Biochemist: The target is uteroglobin from Mesocricetus auratus: DTCPGFFQVLEFLFMGSESSYEAALKFYNPGSDLQDSGTQLKKLVDTLPQKTRMNIMKLSEIILTSPLCNQDLSV

The starting minibinder is: LENEIFEKLKSYEDDPKKAIKYAKELKKQFKNKKIKALLSFLIEAFERMDRIANGEEEAKKLGIEFTKEEVKVLIVIAAKHFVIQLQLINQ

Predicted starting complex, target first:
């Protein structure tokens, strides 16, 4: 079982390229200030070692497949 | 409001238990189900990261490592991510 699509942005944030994350944000038609905030966040994430980014994605996957996701994430 | 949330979460970067407590309080304040779901995710993530960084045996069996310094950076990242998502929902 998977959570709502806003968790797809999480994959782009931690594992994707800067351009792919920016494109994922543009899908929601953000204002320029919000797009800039997203780019700044992506640059911060990209300072992390790849192992750290993989570890947070493993943890995220565990949480997203748990019963918590199915109960609290219905929209 | 969003800057206040970010600064408050960031202020707890050295104390994941306080960040968790604050996130639980935030969850009570929002009615939007997507926002509440994101907070539930962050609460669980912070709880697990805290246990892993403190060397809990169960966390090691998952094959996941976090140092306390990494948890500190990840709390700030999570705070910024949350605020961006909140702004997307509210626009």
């Amino acid at each position: 079982d998977t959570c709502p699509g806003f968790f797809q942005v999480l994959e782009f944030l931690f594992m994707g390229s800067e351009s792919s994350y920016e494109a994922a944000l543009k899908f929601y038609n953000p204002g320029s200030d919000l797009q800039d905030s997203g780019t700044q966040l992506k640059k911060l994430v990209d300072t992390l070692p790849q192992k750290t980014r993989m570890n947070i994605m493993k943890l995220s996957e565990i949480i997203l497949t748990s019963p918590l996701c199915n109960q609290d994430l219905s929209v | 409001l969003e800057n206040e949330i970010f600064e408050k979460l960031k202020s707890y970067e050295d104390d994941p238990k306080k960040a968790i407590k604050y996130a639980k309080e935030l969850k009570k304040q929002f009615k939007n189900k997507k926002i509440k779901a994101l907070l539930s995710f962050l609460i669980e993530a912070f709880e697990r990261m805290d246990r892993i960084a403190n060397g809990e045996e169960e966390a090691k069996k998952l094959g996941i490592e976090f140092t306390k310094e990494e948890v500190k950076v990840l709390i700030v990242i999570a705070a910024k991510h949350f605020v961006i998502q909140l702004q997307l929902i509210n626009q």

Structural biologist: The structures and binding effects are all model predictions, so experiments might show something different.

Biochemist: What does A37->N do in the binder's helix 3?

Structural biologist: The ranking hardly moves. Asparagine keeps alanine's contact with target L73, reaches F6 and hydrogen-bonds to the D72 backbone. However, binder K27 and S40 lose their bonds to target D72, so the changes may cancel.

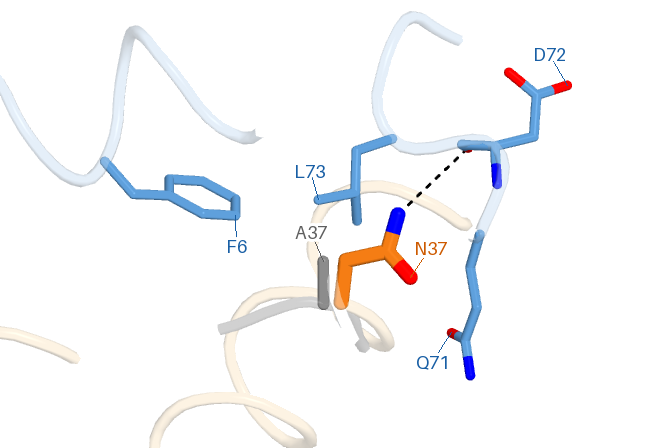
A37->N beside target F6, D72 and L73, with the old side chain gray, the new one orange and target residues blue. Only one of the repeated predictions is pictured each time, with dashes for its possible hydrogen bonds; a bond that most other predictions lack is treated as absent in the text.

Biochemist: And K27->Y, in helix 2?

Structural biologist: This variant also ties with the parent sequence, which stays unchanged. A salt bridge to target D72 gives way to a glancing contact, suggesting that the charge pair is dispensable.

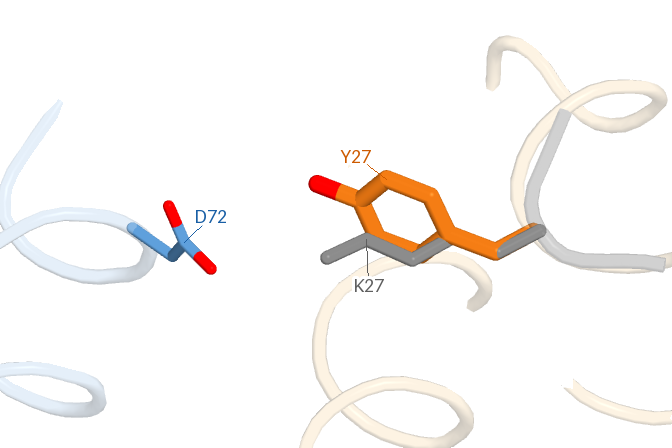
K27->Y near target D72.

Biochemist: How does A45->L in helix 3 fare?

Structural biologist: It gives a slight predicted gain and becomes the parent sequence. Alanine only grazes target L59 and I63, whereas leucine rests against both and reaches I56, probably filling space over this hydrophobic patch. Binder M49 and I52 also gain contacts there.

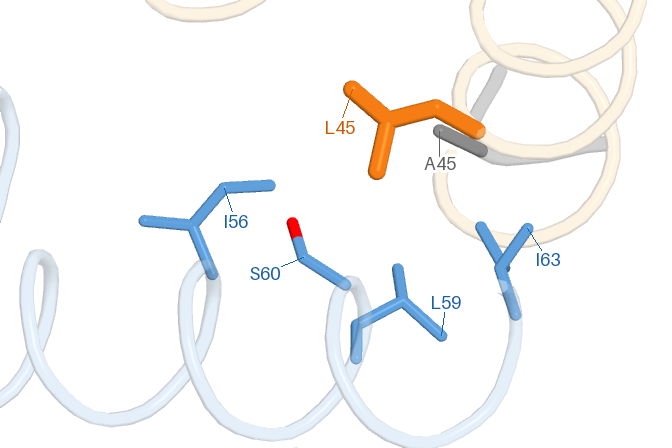
A45->L with target I56, L59, S60 and I63.

Biochemist: What about reversing the neighboring charge with E44->K?

Structural biologist: Predicted binding is about the same, so glutamate stays. It lies against target I63 and L68, while lysine retains only I63. The sign of the charge seems to matter little.

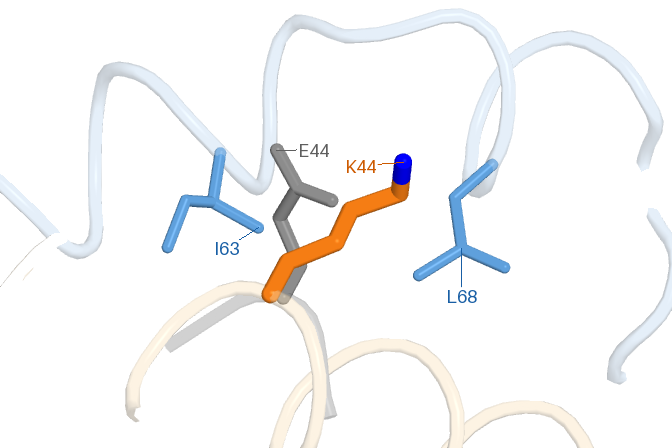
E44->K beside target I63 and L68.

Biochemist: And an aromatic ring there, E44->F?

Structural biologist: It ranks level with the parent sequence and is not kept. Phenylalanine meets target I63 and L68 just as glutamate does, finding no new partner.

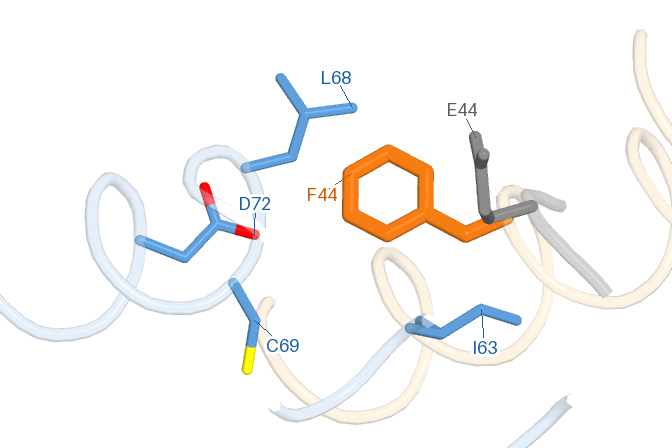
E44->F with target I63, L68, C69 and D72.

Biochemist: What happens with K33->P in helix 3?

Structural biologist: There is no clear predicted gain or loss, and the parent sequence stands. Proline preserves lysine's contact with target V75, so that contact apparently needs no long, charged side chain.

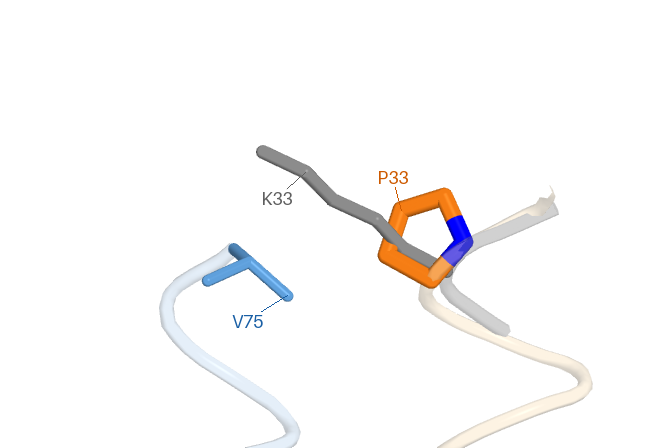
K33->P next to target V75.

Biochemist: How about K80->Y in helix 5?

Structural biologist: That substitution is predicted to destabilize the complex. Lysine leans on target L41; tyrosine adds L25, L34, S37 and G38, with a hydrogen bond to the L34 backbone. But the binder shifts, separating its L38 from target F6 and its F41 from target L10. Accommodating the ring may cost more elsewhere than it earns locally.

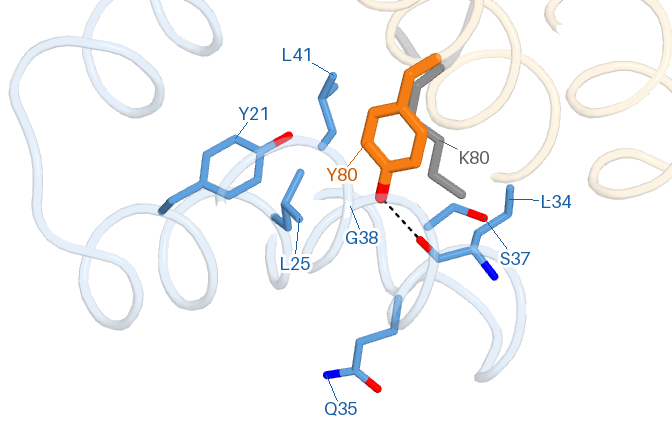
K80->Y among target L25, L34, S37, G38 and L41, with the old binder superimposed on the new pose.

Biochemist: What comes of combining the loop substitutions I64->N, E65->W and Q91->N?

Structural biologist: The variant is a poorer predicted binder. Binder I64 lies against target N55, K58 and L59, but asparagine finds no lasting contact. The new tryptophan takes up those partners and keeps the backbone hydrogen bond to N55. Shortening binder Q91 loses hydrogen bonds to the backbone of target Y28 and N29. No single substitution can be blamed.

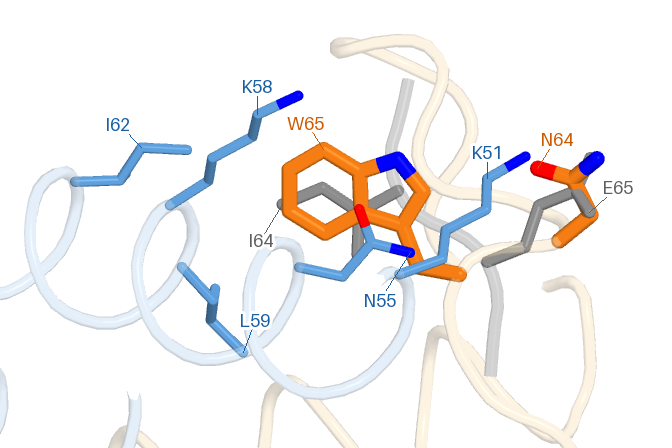
E65->W and I64->N near target N55, K58 and L59.

Biochemist: Back in helix 3, what does E44->L do?

Structural biologist: It leaves the ranking essentially unchanged and is not adopted. Leucine touches target I63 and L68, as glutamate does. Acidic, basic, aromatic and aliphatic side chains all fare alike, so this position looks tolerant.

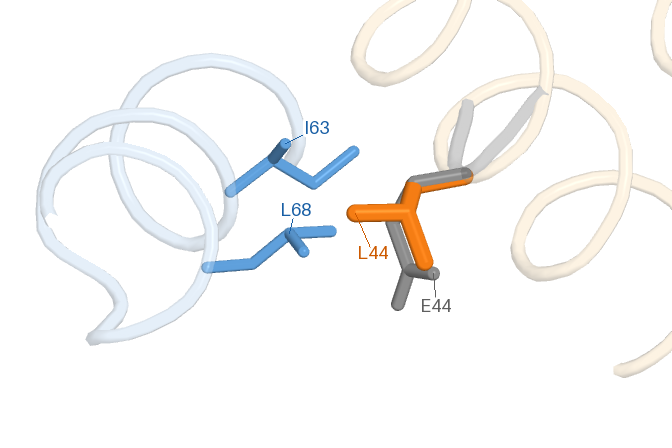
E44->L alongside target I63 and L68.

Biochemist: And M49->R, along the same helix?

Structural biologist: The predicted loss is large. Methionine sits against target I56, while arginine has no steady partner. Binder L45 also loses I56, and binder F41 loses target L10 and L64. A charged group probably fits badly on this nonpolar surface and disturbs the surrounding packing.

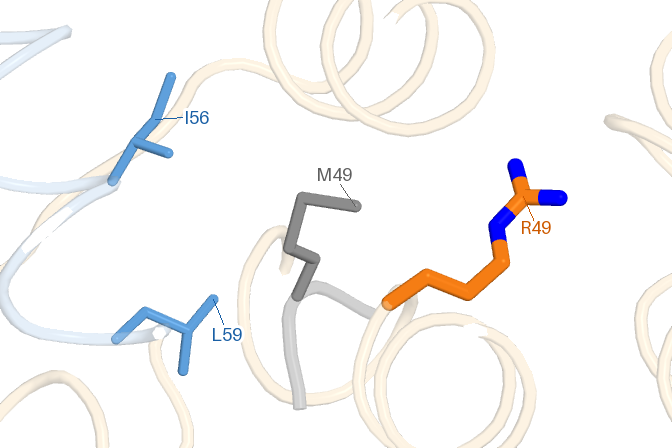
M49->R near target I56 and L59.

Biochemist: What about I52->W, also in helix 3?

Structural biologist: It ranks lower. Either side chain contacts target L59, but with tryptophan, binder I64 loses that residue and binder M49 loses target I56. The bulky ring may crowd its neighbors, despite suiting a hydrophobic patch chemically.

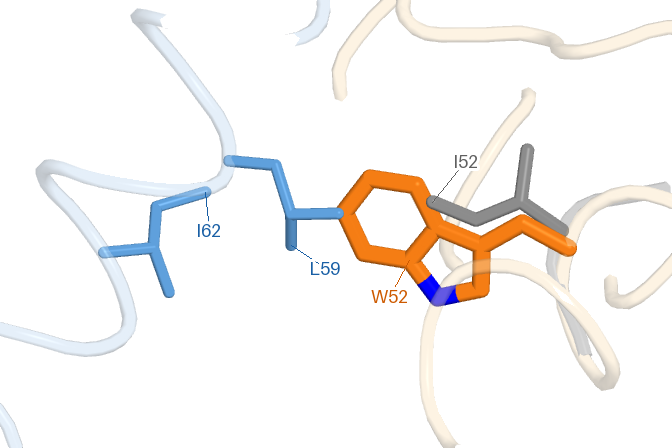
I52->W beside target L59 and I62.

Biochemist: How do K27->Y in helix 2, K34->Y in helix 3 and F66->W in a loop do together?

Structural biologist: They are predicted to destabilize the complex. Binder Y27 gains a hydrogen bond to target D72, and position 34 trades a faint touch on target V75 for contact with T2. Tryptophan keeps phenylalanine's target partners, N55, I56 and L59, yet binder M49 and I52 lose their hold on that patch. Crowding is plausible, though the substitutions' effects cannot be separated.

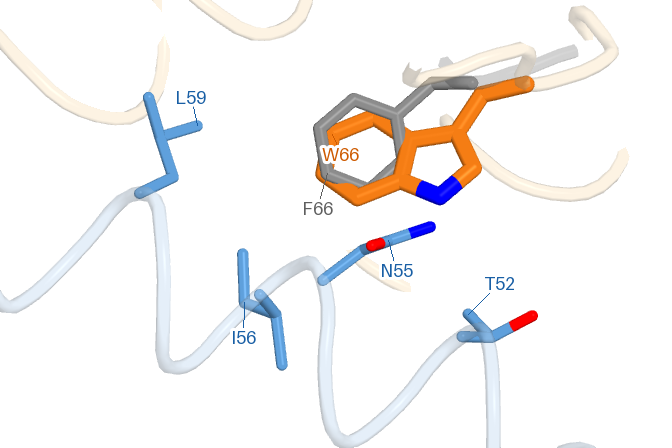
F66->W with target T52, N55, I56 and L59.

Biochemist: What does H81->F do in helix 5?

Structural biologist: It is predicted to stabilize the complex and is carried forward. Histidine contacts target L10 and L13; phenylalanine keeps both and adds F6, V9 and L41. These are all hydrophobic, so a nonpolar ring likely suits them better than polar histidine. Binder V73 also gains contact with target L48.

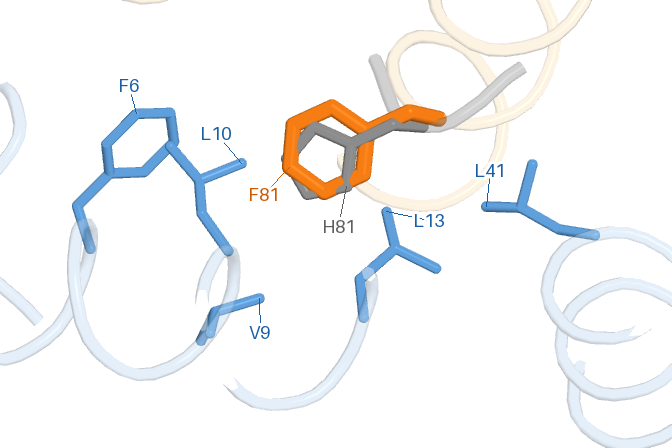
H81->F among target F6, V9, L10, L13 and L41.

Biochemist: And E25->K in helix 2, together with K33->P and the loop substitution E65->V?

Structural biologist: This variant ranks higher and becomes the parent sequence. The contacts do not explain why. Binder position 25 has no steady target contact either way, 33 still touches target D72, and 65 keeps its backbone hydrogen bond to target N55. K33->P alone is neutral in an earlier background, and the credit here belongs to the set.

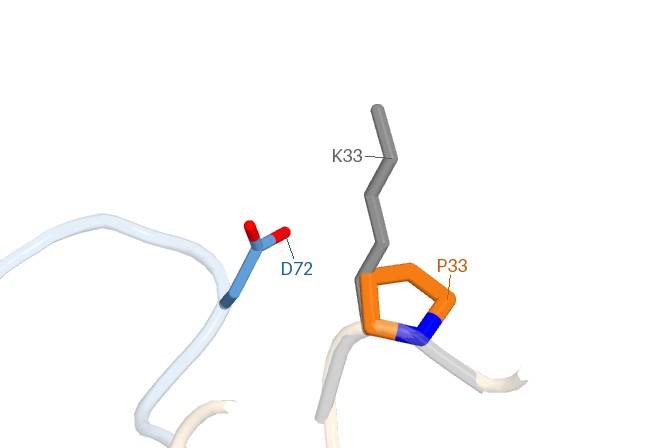
K33->P next to target D72.

Biochemist: What happens with I64->D in the loop?

Structural biologist: It is a far poorer predicted binder. Aspartate forms a salt bridge with target K51 but gives up isoleucine's contacts with N55, K58 and L59. The charge pair apparently cannot replace that packing. This fits the earlier loss with the variant containing I64->N, although that one includes other substitutions.

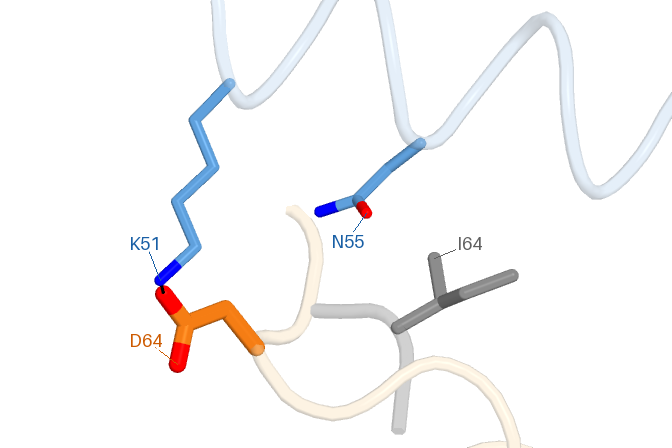
I64->D near target K51 and N55, with the old binder superimposed on the new pose.

Biochemist: How does L45->Q in helix 3 compare?

Structural biologist: It ranks about the same, so leucine stays. Glutamine keeps target L59 and I63, loses I56 and adds a hydrogen bond to S60. That bond may offset the lost packing, so reaching the target seems to matter more here than being strictly nonpolar.

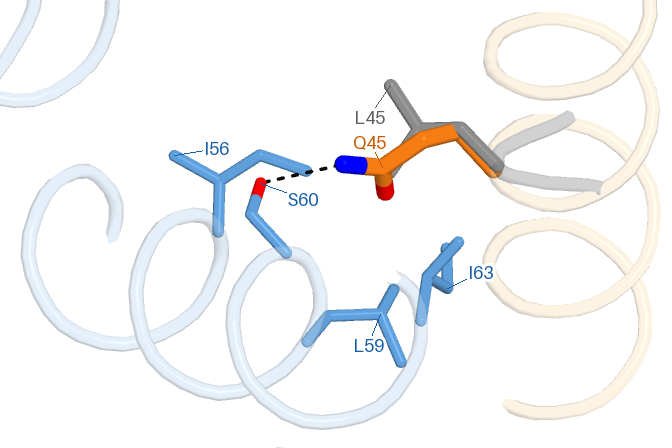
L45->Q with target I56, L59, S60 and I63.

Biochemist: Which design ranks highest overall?

Structural biologist: The one carrying E25->K, K33->P, A45->L, E65->V and H81->F. It is a far better predicted binder than the start, and its interface is modelled with confidence. Its sequence is: LENEIFEKLKSYEDDPKKAIKYAKKLKKQFKNPKIKALLSFLIELFERMDRIANGEEEAKKLGIVFTKEEVKVLIVIAAKFFVIQLQLINQ

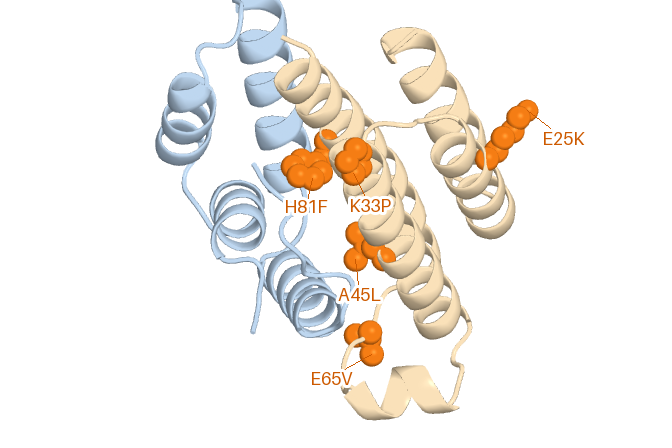
The whole final complex, with the target pale blue, the binder pale orange and side chains that differ from the start as orange spheres.

Biochemist: What does this target want from a binder?

Structural biologist: The predictions favor well-fitted hydrophobic side chains on the target's helices. Binder position 81 does better with phenylalanine than histidine, facing target F6, V9, L10, L13 and L41. Around target I56, L59 and I63, the favored binder residues are methionine at 49, isoleucine at 52 and 64, and leucine or glutamine at 45.

Binder F41, F66, I77, I84 and L88 supply further nonpolar contacts, while E70, Q91 and the backbone at 65 provide hydrogen bonds, though none of these positions is varied alone. Binder position 44 accepts diverse chemistry, and the single substitutions at 27, 33 and 37 make little difference.

The predictions argue most strongly against arginine at 49 and aspartate at 64, where charge replaces packing. They also disfavor tryptophan at 52 and tyrosine at 80, where a larger ring comes with lost contacts elsewhere in the interface.